Target, a DUF3303 domain-containing protein from Actinomycetes: MKYAMTWTSRLGGSGEDNEKAMKRALELFSKWQPPAGTTFHQFVGRLDGEGGFAIVETDNSTELLTETMKFAPFNSFQIHPVVDMADWAQAAQQGIDFRASID

Starting design, a 72-residue minibinder: SSEELRQAEALAQLAGQYRIYKAQGNDDEADEVKEAVRELAESGFFDFMDYSDGSSESLREIAREAYDEIMS

Predicted complex (target, then binder):
Amino acid sequence: MKYAMTWTSRLGGSGEDNEKAMKRALELFSKWQPPAGTTFHQFVGRLDGEGGFAIVETDNSTELLTETMKFAPFNSFQIHPVVDMADWAQAAQQGIDFRASID
Amino acid sequence: SSEELRQAEALAQLAGQYRIYKAQGNDDEADEVKEAVRELAESGFFDFMDYSDGSSESLREIAREAYDEIMS
């Protein structure tokens, strides 16, 4: 299944505290390896400059949760299940067909 | 400085992206990341790694490791 992920830095302290947290998150990320069971289709920076965006694919959502928990003190994550537009269109047609089948 | 932190962050993110593409066998995408890093280095974006004032040694070490991961 595919997921859209966004994350932003948690910024709740002083400028000094936020800088320390960012340094620690970078240190952890320098040692981070992508999990073998997850394919990244996109890994890009957000236009607002406040974090990143990824499209990932995995059959094990717990693996995805495990990875985000490594950075939970430093980043707020939002995760949405997504589908390819072709699959979306097929589902839309099935909805049309269902409504047409009910007199 | 906050500028150096942002520059180190950018380099670490590019290294993460490079690491992902290499692990997945996406060599063309990994090469694009390497080329982007080369262009940024030529523009002076990563020169902060060579300065000893205003930044912590750990931040420069993180940035150097990220740079070497991509460019080595």

The site on the target spans a helical stretch from E19 to K31, a loop carrying W32, Q33 and P34, and a strand from T39 to F43. The binder's first helix lies across all of these, while its fourth meets the target's helix. Every structure and binding outcome described here is computed rather than measured.

What happens with L5→I + Y18→H + I20→V + Q24→N, all in the binder's first helix? This variant is a predicted loss against the starting design. Originally, L5 rests on the target's E19 and M22, I20 sits among its W32, P34, F40 and F43, and Q24 lies against its T39 and F40, hydrogen bonding to the F40 backbone. Y18 has no regular partner. The variant cannot be placed reliably, so its contacts are unknown. Shortening residues 20 and 24 may cost reach, but no edit can be singled out. The starting design remains the current lead.

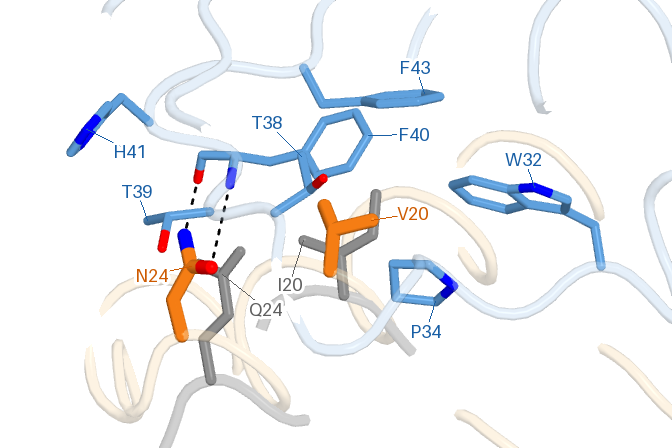
I20→V + Q24→N near target residues W32, P34, T38 to H41 and F43, with old side chains gray, new ones orange and the target's residues blue. Dashes in these pictures mark polar contacts in a single prediction; the text counts only contacts that most of the models share.

How does Q24→I fare on its own? It is expected to be a much weaker binder and is dropped. Isoleucine has no side-chain amide to bond with the target's F40 backbone, and it branches close to the helix. With no dependable model of the complex, the likely reading is that this spot needs glutamine's length and polar tip.

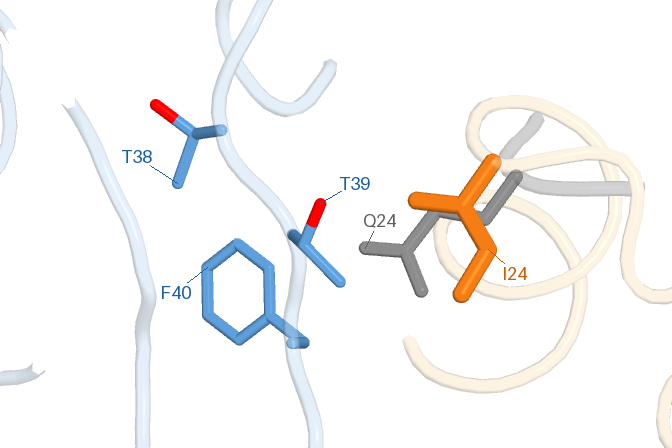
Q24→I beside the target's T38, T39 and F40.

Does Q7→R, in the first helix, make a difference? It is predicted to be tolerated, with about the same result as the current lead, and is not kept. Neither side chain holds a contact with the target, so the added charge has no evident partner.

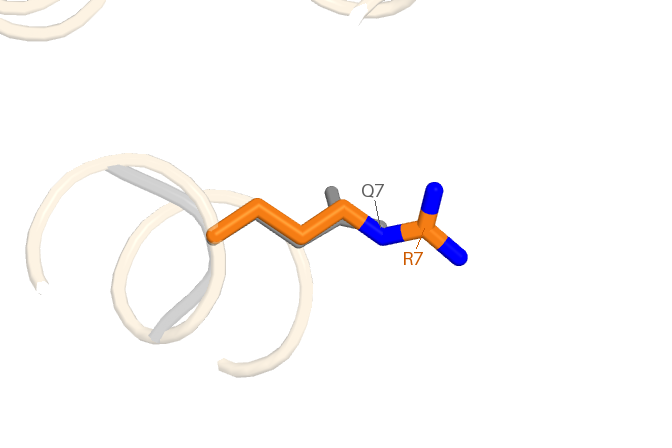
Q7→R, with no target residue near enough to draw.

What of S56→G + I62→L, in a binder loop and the fourth helix? The pair is predicted to bind about as well, and the current lead stands. Residue 56 stays clear of the target in both forms. I62 lies against the target's L26 and E27, whereas leucine keeps only E27, suggesting some freedom in the shape of this hydrophobic side chain.

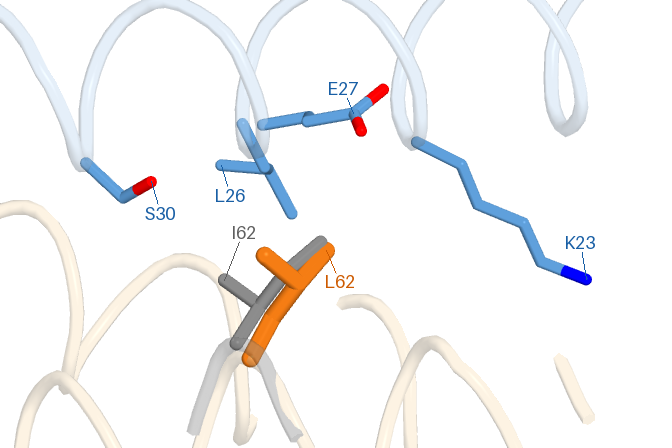
I62→L near the target's K23, L26, E27 and S30.

What follows from I20→M? A large predicted loss follows, and isoleucine stays. Its compact, branched side chain nestles among the target's W32, P34, F40 and F43, while the methionine variant finds no convincing placement. Both residues are hydrophobic, so shape probably matters here, and a longer, more flexible chain may fit poorly.

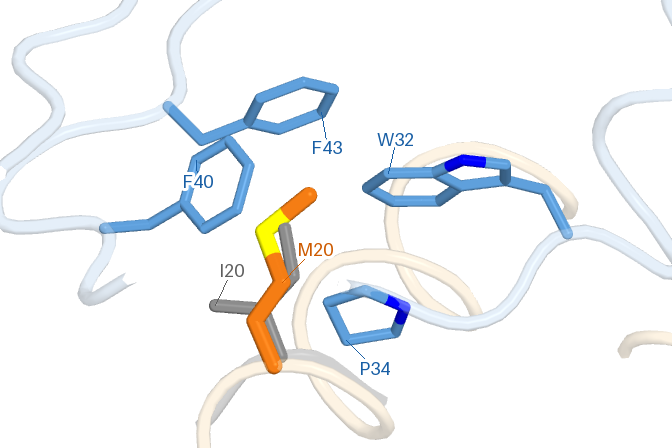
I20→M among the target's W32, P34, F40 and F43.

How does the first helix respond to L5→Y + E9→D + A12→Y + Q17→M? The set is predicted to be severely damaging and is discarded. In the current lead, L5 meets the target's E19 and M22, E9 leans on its L26, A12 grazes its L26 and F29, and Q17 both touches F43 and bonds to its backbone. The variant's position on the target is uncertain. The tyrosines could crowd the target's helix, though the effects of the four edits cannot be separated.

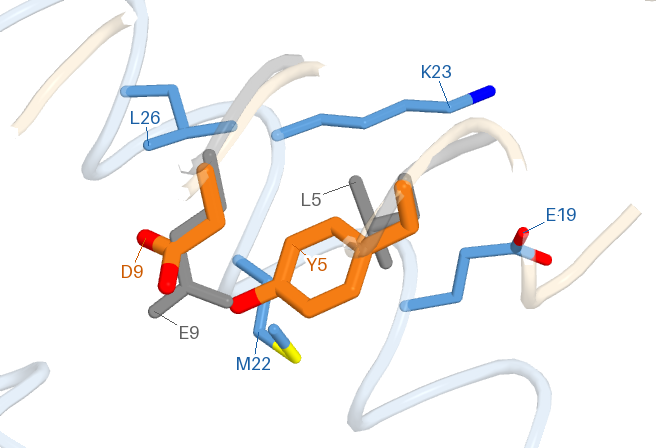
L5→Y + E9→D, with the variant laid onto the earlier design's pose, near the target's E19, M22, K23 and L26.

What about S1→A + S2→D + R19→I + A23→I? This variant is predicted to bind far worse and is set aside, with no trustworthy arrangement to inspect. The binder's S1 and S2 only brush the target's E19, and its A23 only brushes P34. Its R19, however, hydrogen bonds to the backbone of the target's F29, S30 and W32 and lies along W32, Q33 and P34. Removing that arginine is a plausible cause, though unproven in this combination.

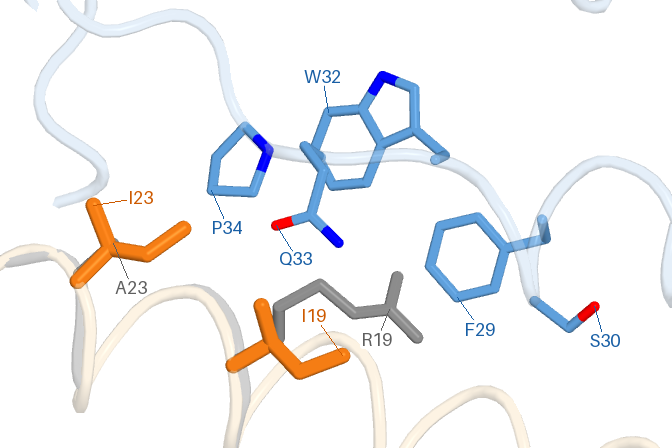
R19→I + A23→I, with the variant laid onto the earlier design's pose, near the target's F29, S30, W32, Q33 and P34.

What does R19→M do alone? It too is expected to be a much weaker binder, so the current lead keeps arginine. Methionine offers a long nonpolar chain but cannot donate hydrogen bonds, and the complex no longer models reliably. Arginine's positive tip probably matters because backbone carbonyls at the end of a helix, as here on the target, are good acceptors.

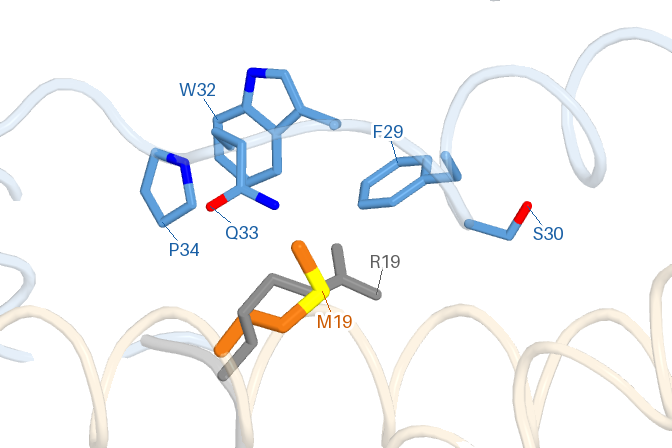
R19→M beside the target's F29, S30, W32, Q33 and P34.

Where does Q13→M, midway along the first helix, leave the design? It is a predicted gain and becomes the current lead. Glutamine only skims the target's F29 and F43, whereas methionine settles against both rings. A nonpolar chain of similar length probably suits this aromatic patch better than an amide does.

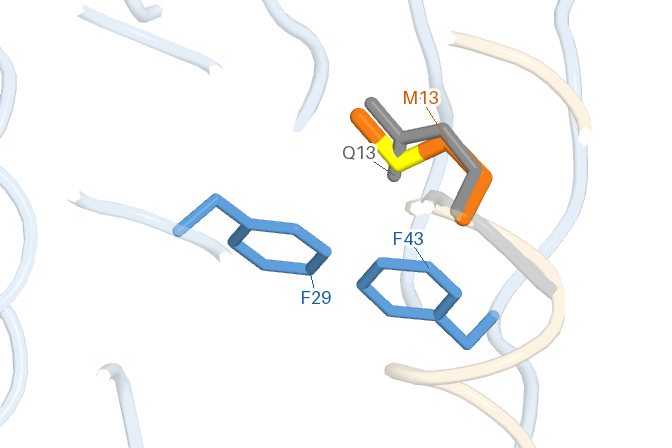
Q13→M beside the target's F29 and F43.

What is the effect of Q17→F + Q24→S? The pair is predicted to bind much worse and is not adopted. Both glutamines hydrogen bond to the backbone of the target's strand, Q17 at F43 and Q24 at F40. Phenylalanine cannot make such a bond, and serine is probably too short. The variant has no well-defined binding position, and either edit could be responsible.

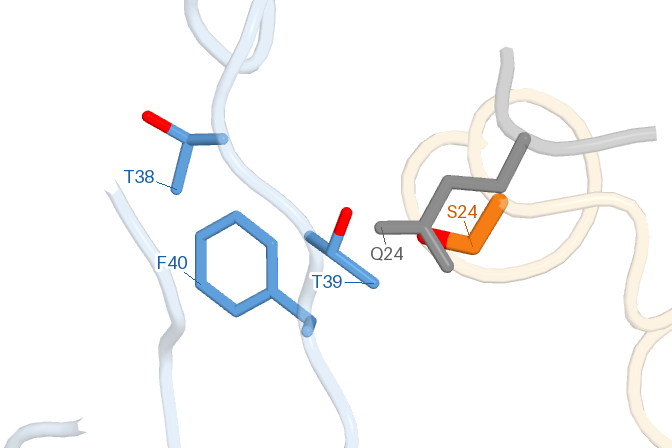
Q24→S beside the target's T38, T39 and F40.

Does S58→E, in the fourth helix, shift the result? It is predicted to be neutral, leaving the current lead in place. Neither serine nor glutamate engages the target consistently, which fits a position outside the interface.

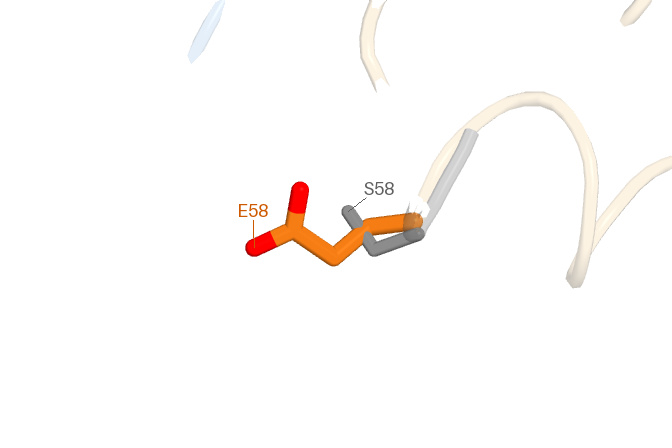
S58→E, with no target residue within drawing range.

How does G16→M + R19→Y turn out? It is a large predicted loss and goes no further. The binder's G16 just reaches the target's F29, while its R19 bonds to the F29 and W32 backbone and rests on W32 and Q33. No credible complex emerges for the variant. Tyrosine is a poor mimic of arginine's charged tip, and methionine may not fit where glycine sits, but neither explanation is isolated.

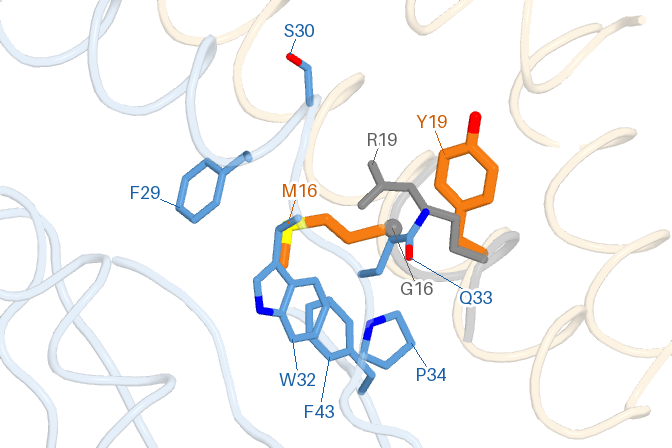
G16→M + R19→Y near the target's F29, S30, W32, Q33, P34 and F43.

What comes of Q17→E + Y21→W? This pair is expected to be a stronger binder and takes over as the current lead. Y21 has no lasting contact, but the larger tryptophan reaches the target's F40. E17 still lies against the target's F43 without glutamine's backbone bond, and the binder's M13 loses its contact with F43. The new aromatic contact may outweigh these losses, although the edits are not tested separately.

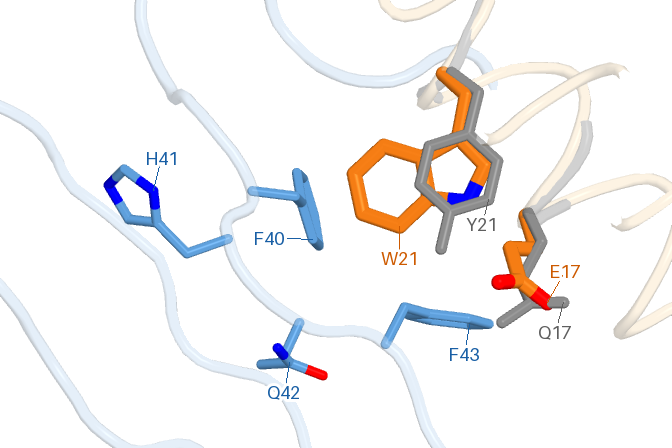
Q17→E + Y21→W along the target's F40, H41, Q42 and F43.

How do the neighbouring edits R19→Q + I20→W perform? They are predicted to be heavily damaging and are left behind. In the current lead, R19 bonds to the target's F29 and W32 backbone, and I20 sits among its W32, P34, F40 and F43. Glutamine is shorter than arginine and uncharged, and tryptophan is much bulkier than isoleucine. Either could explain why the variant's placement is unresolved, in keeping with the single edits at these positions.

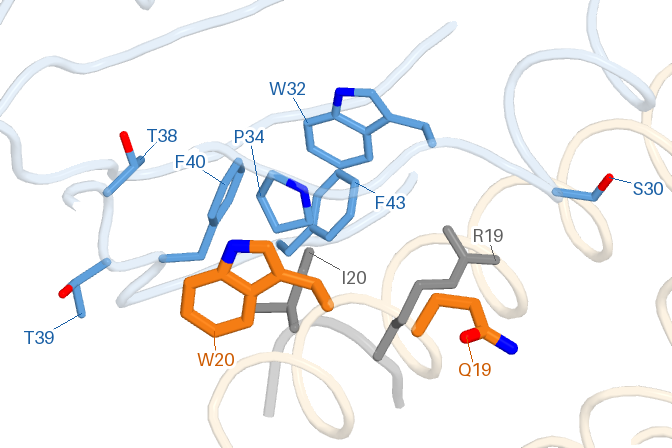
R19→Q + I20→W near the target's S30, W32, P34, T38, T39, F40 and F43.

What does A12→I do in the first helix? It is predicted to be advantageous and joins the current lead. Alanine makes only glancing contact with the target's L26 and F29, while isoleucine presses against L26 and S30. The binder's M13 also regains its contact with F43. A medium-sized hydrophobic side chain seems to fill space that alanine leaves open.

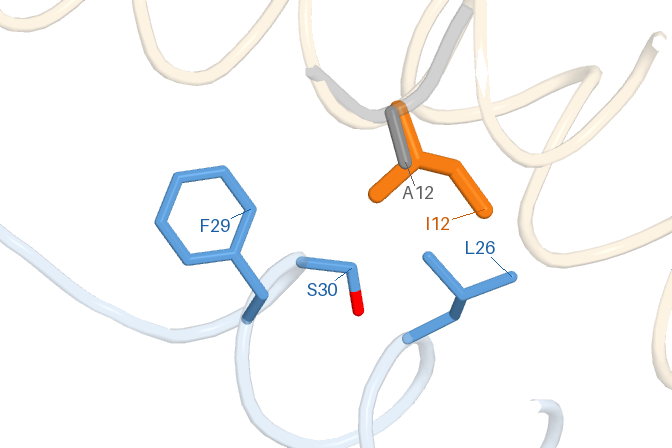
A12→I beside the target's L26, F29 and S30.

What happens with A10→V + A23→S + E29→R + S56→D? The variant is predicted to bind better and becomes the current lead, carrying all four edits. Binder residue 10 stays away from the target, and residue 23 still only grazes P34. The other two positions, previously unengaged, find partners: R29 in the second helix hydrogen bonds to the target's H41 backbone, and D56 in a loop forms a salt bridge with the target's K23. These polar links are the likeliest explanation, though their shares are unknown.

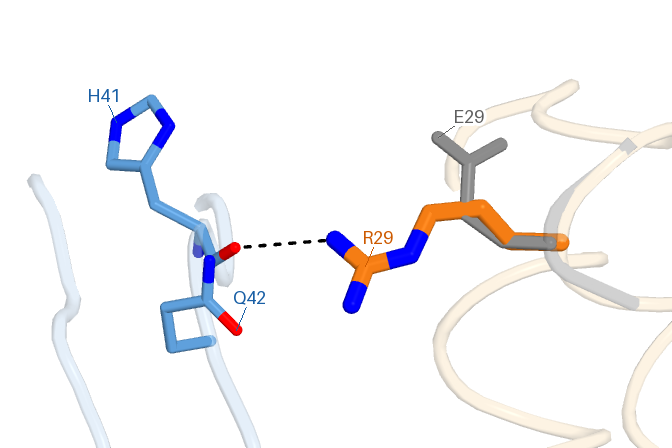
E29→R beside the target's H41 and Q42.

Does E35→Q, in the second helix, matter? Predicted binding is essentially unchanged, and the edit is not retained. Neither residue has a persistent partner on the target, so removing the charge appears to leave the interface alone.

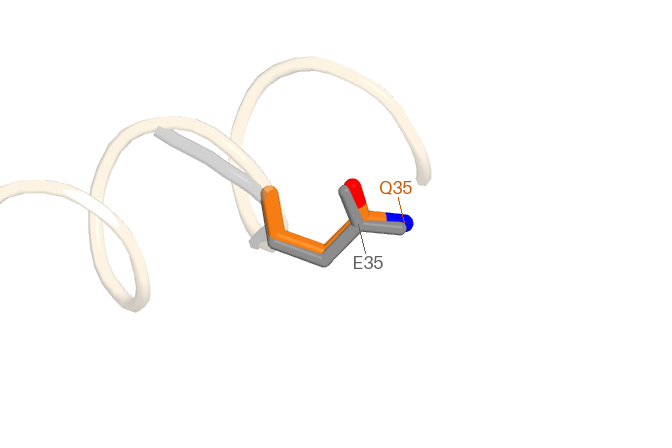
E35→Q, with no target residue close enough to show.

How does E9→Q + W21→F compare? It is expected to be a weaker binder, so the current lead holds. Q9 keeps glutamate's contacts with the target's M22 and L26. W21 lies against the target's F40 and Q42, but the smaller phenylalanine only skims F40 and H41, and the binder's R29 loses its bond to H41. Elsewhere, the binder's S2 gains a hydrogen bond to the target's E19, and its R19 gains a bond to the S30 backbone and contact with W32. The looser hold on the strand may outweigh those additions, which would implicate W21→F without proving it.

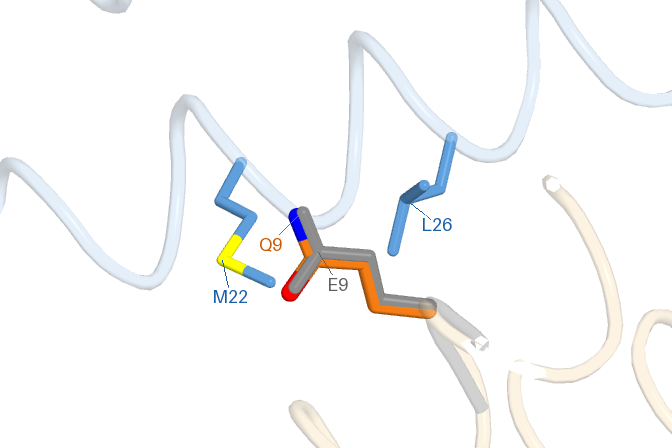
E9→Q beside the target's M22 and L26.

What results from R29→Q + I62→A? The pair is a predicted loss and is not taken up. Glutamine at binder position 29 gives up the bond to the target's H41 backbone. Alanine at 62 loses isoleucine's contact with the target's E27 and only brushes S30. Both replacements are shorter, so lost reach at either position could account for the result.

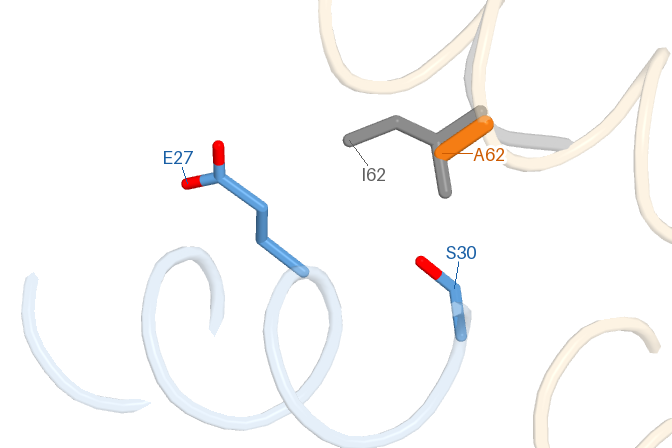
I62→A beside the target's E27 and S30.

The best design overall carries A10→V + A12→I + Q13→M + Q17→E + Y21→W + A23→S + E29→R + S56→D. It is predicted to bind far better than the starting design, and its interface is modelled with confidence.

Its sequence: SSEELRQAEVLIMLAGEYRIWKSQGNDDRADEVKEAVRELAESGFFDFMDYSDGSDESLREIAREAYDEIMS

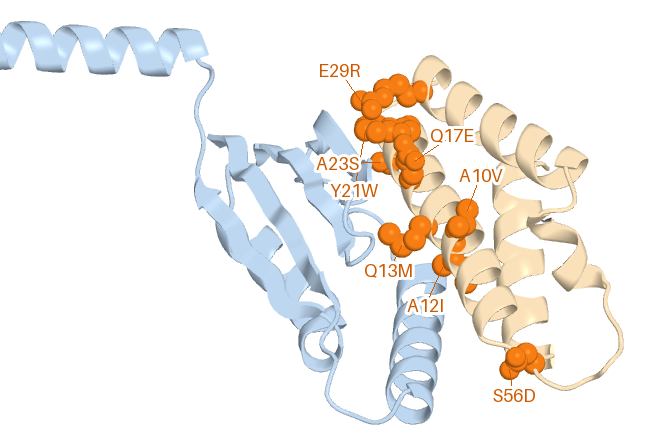
The whole final complex, with the target pale blue, the binder pale orange and the side chains that differ from the start as orange spheres.

For this target, the predictions favor a binder helix that combines well-fitted hydrophobic side chains with hydrogen bonds to the target's backbone. The clearest requirements are arginine at binder position 19 for the F29 and W32 backbone, isoleucine at 20 for the W32, P34, F40 and F43 cluster, and glutamine at 24 for the F40 backbone. Every variant that replaces one of these is predicted to bind worse, and each position has a single edit showing a large predicted loss.

Next to this core, the predictions favor medium-sized nonpolar side chains: isoleucine at 12 against the target's L26, F29 and S30, and methionine at 13 against its F29 and F43. With less certainty, because they are tested only in combinations, they favor tryptophan at 21 over the target's F40 and Q42, arginine at 29 reaching its H41 backbone, aspartate at 56 opposite its K23, and isoleucine or leucine at 62 against its E27. The binder's L5, E9 and L59 also line the target's helix, E17 rests on F43, and E65 forms a salt bridge with K31, though none of these is tested alone.

The models argue against exchanging the polar tips at 19 and 24 for purely hydrophobic groups, altering the shape at 20, and probably shrinking the side chains at 21, 29 or 62. Charge changes away from the interface, at 7, 35 and 58, are predicted to make little difference.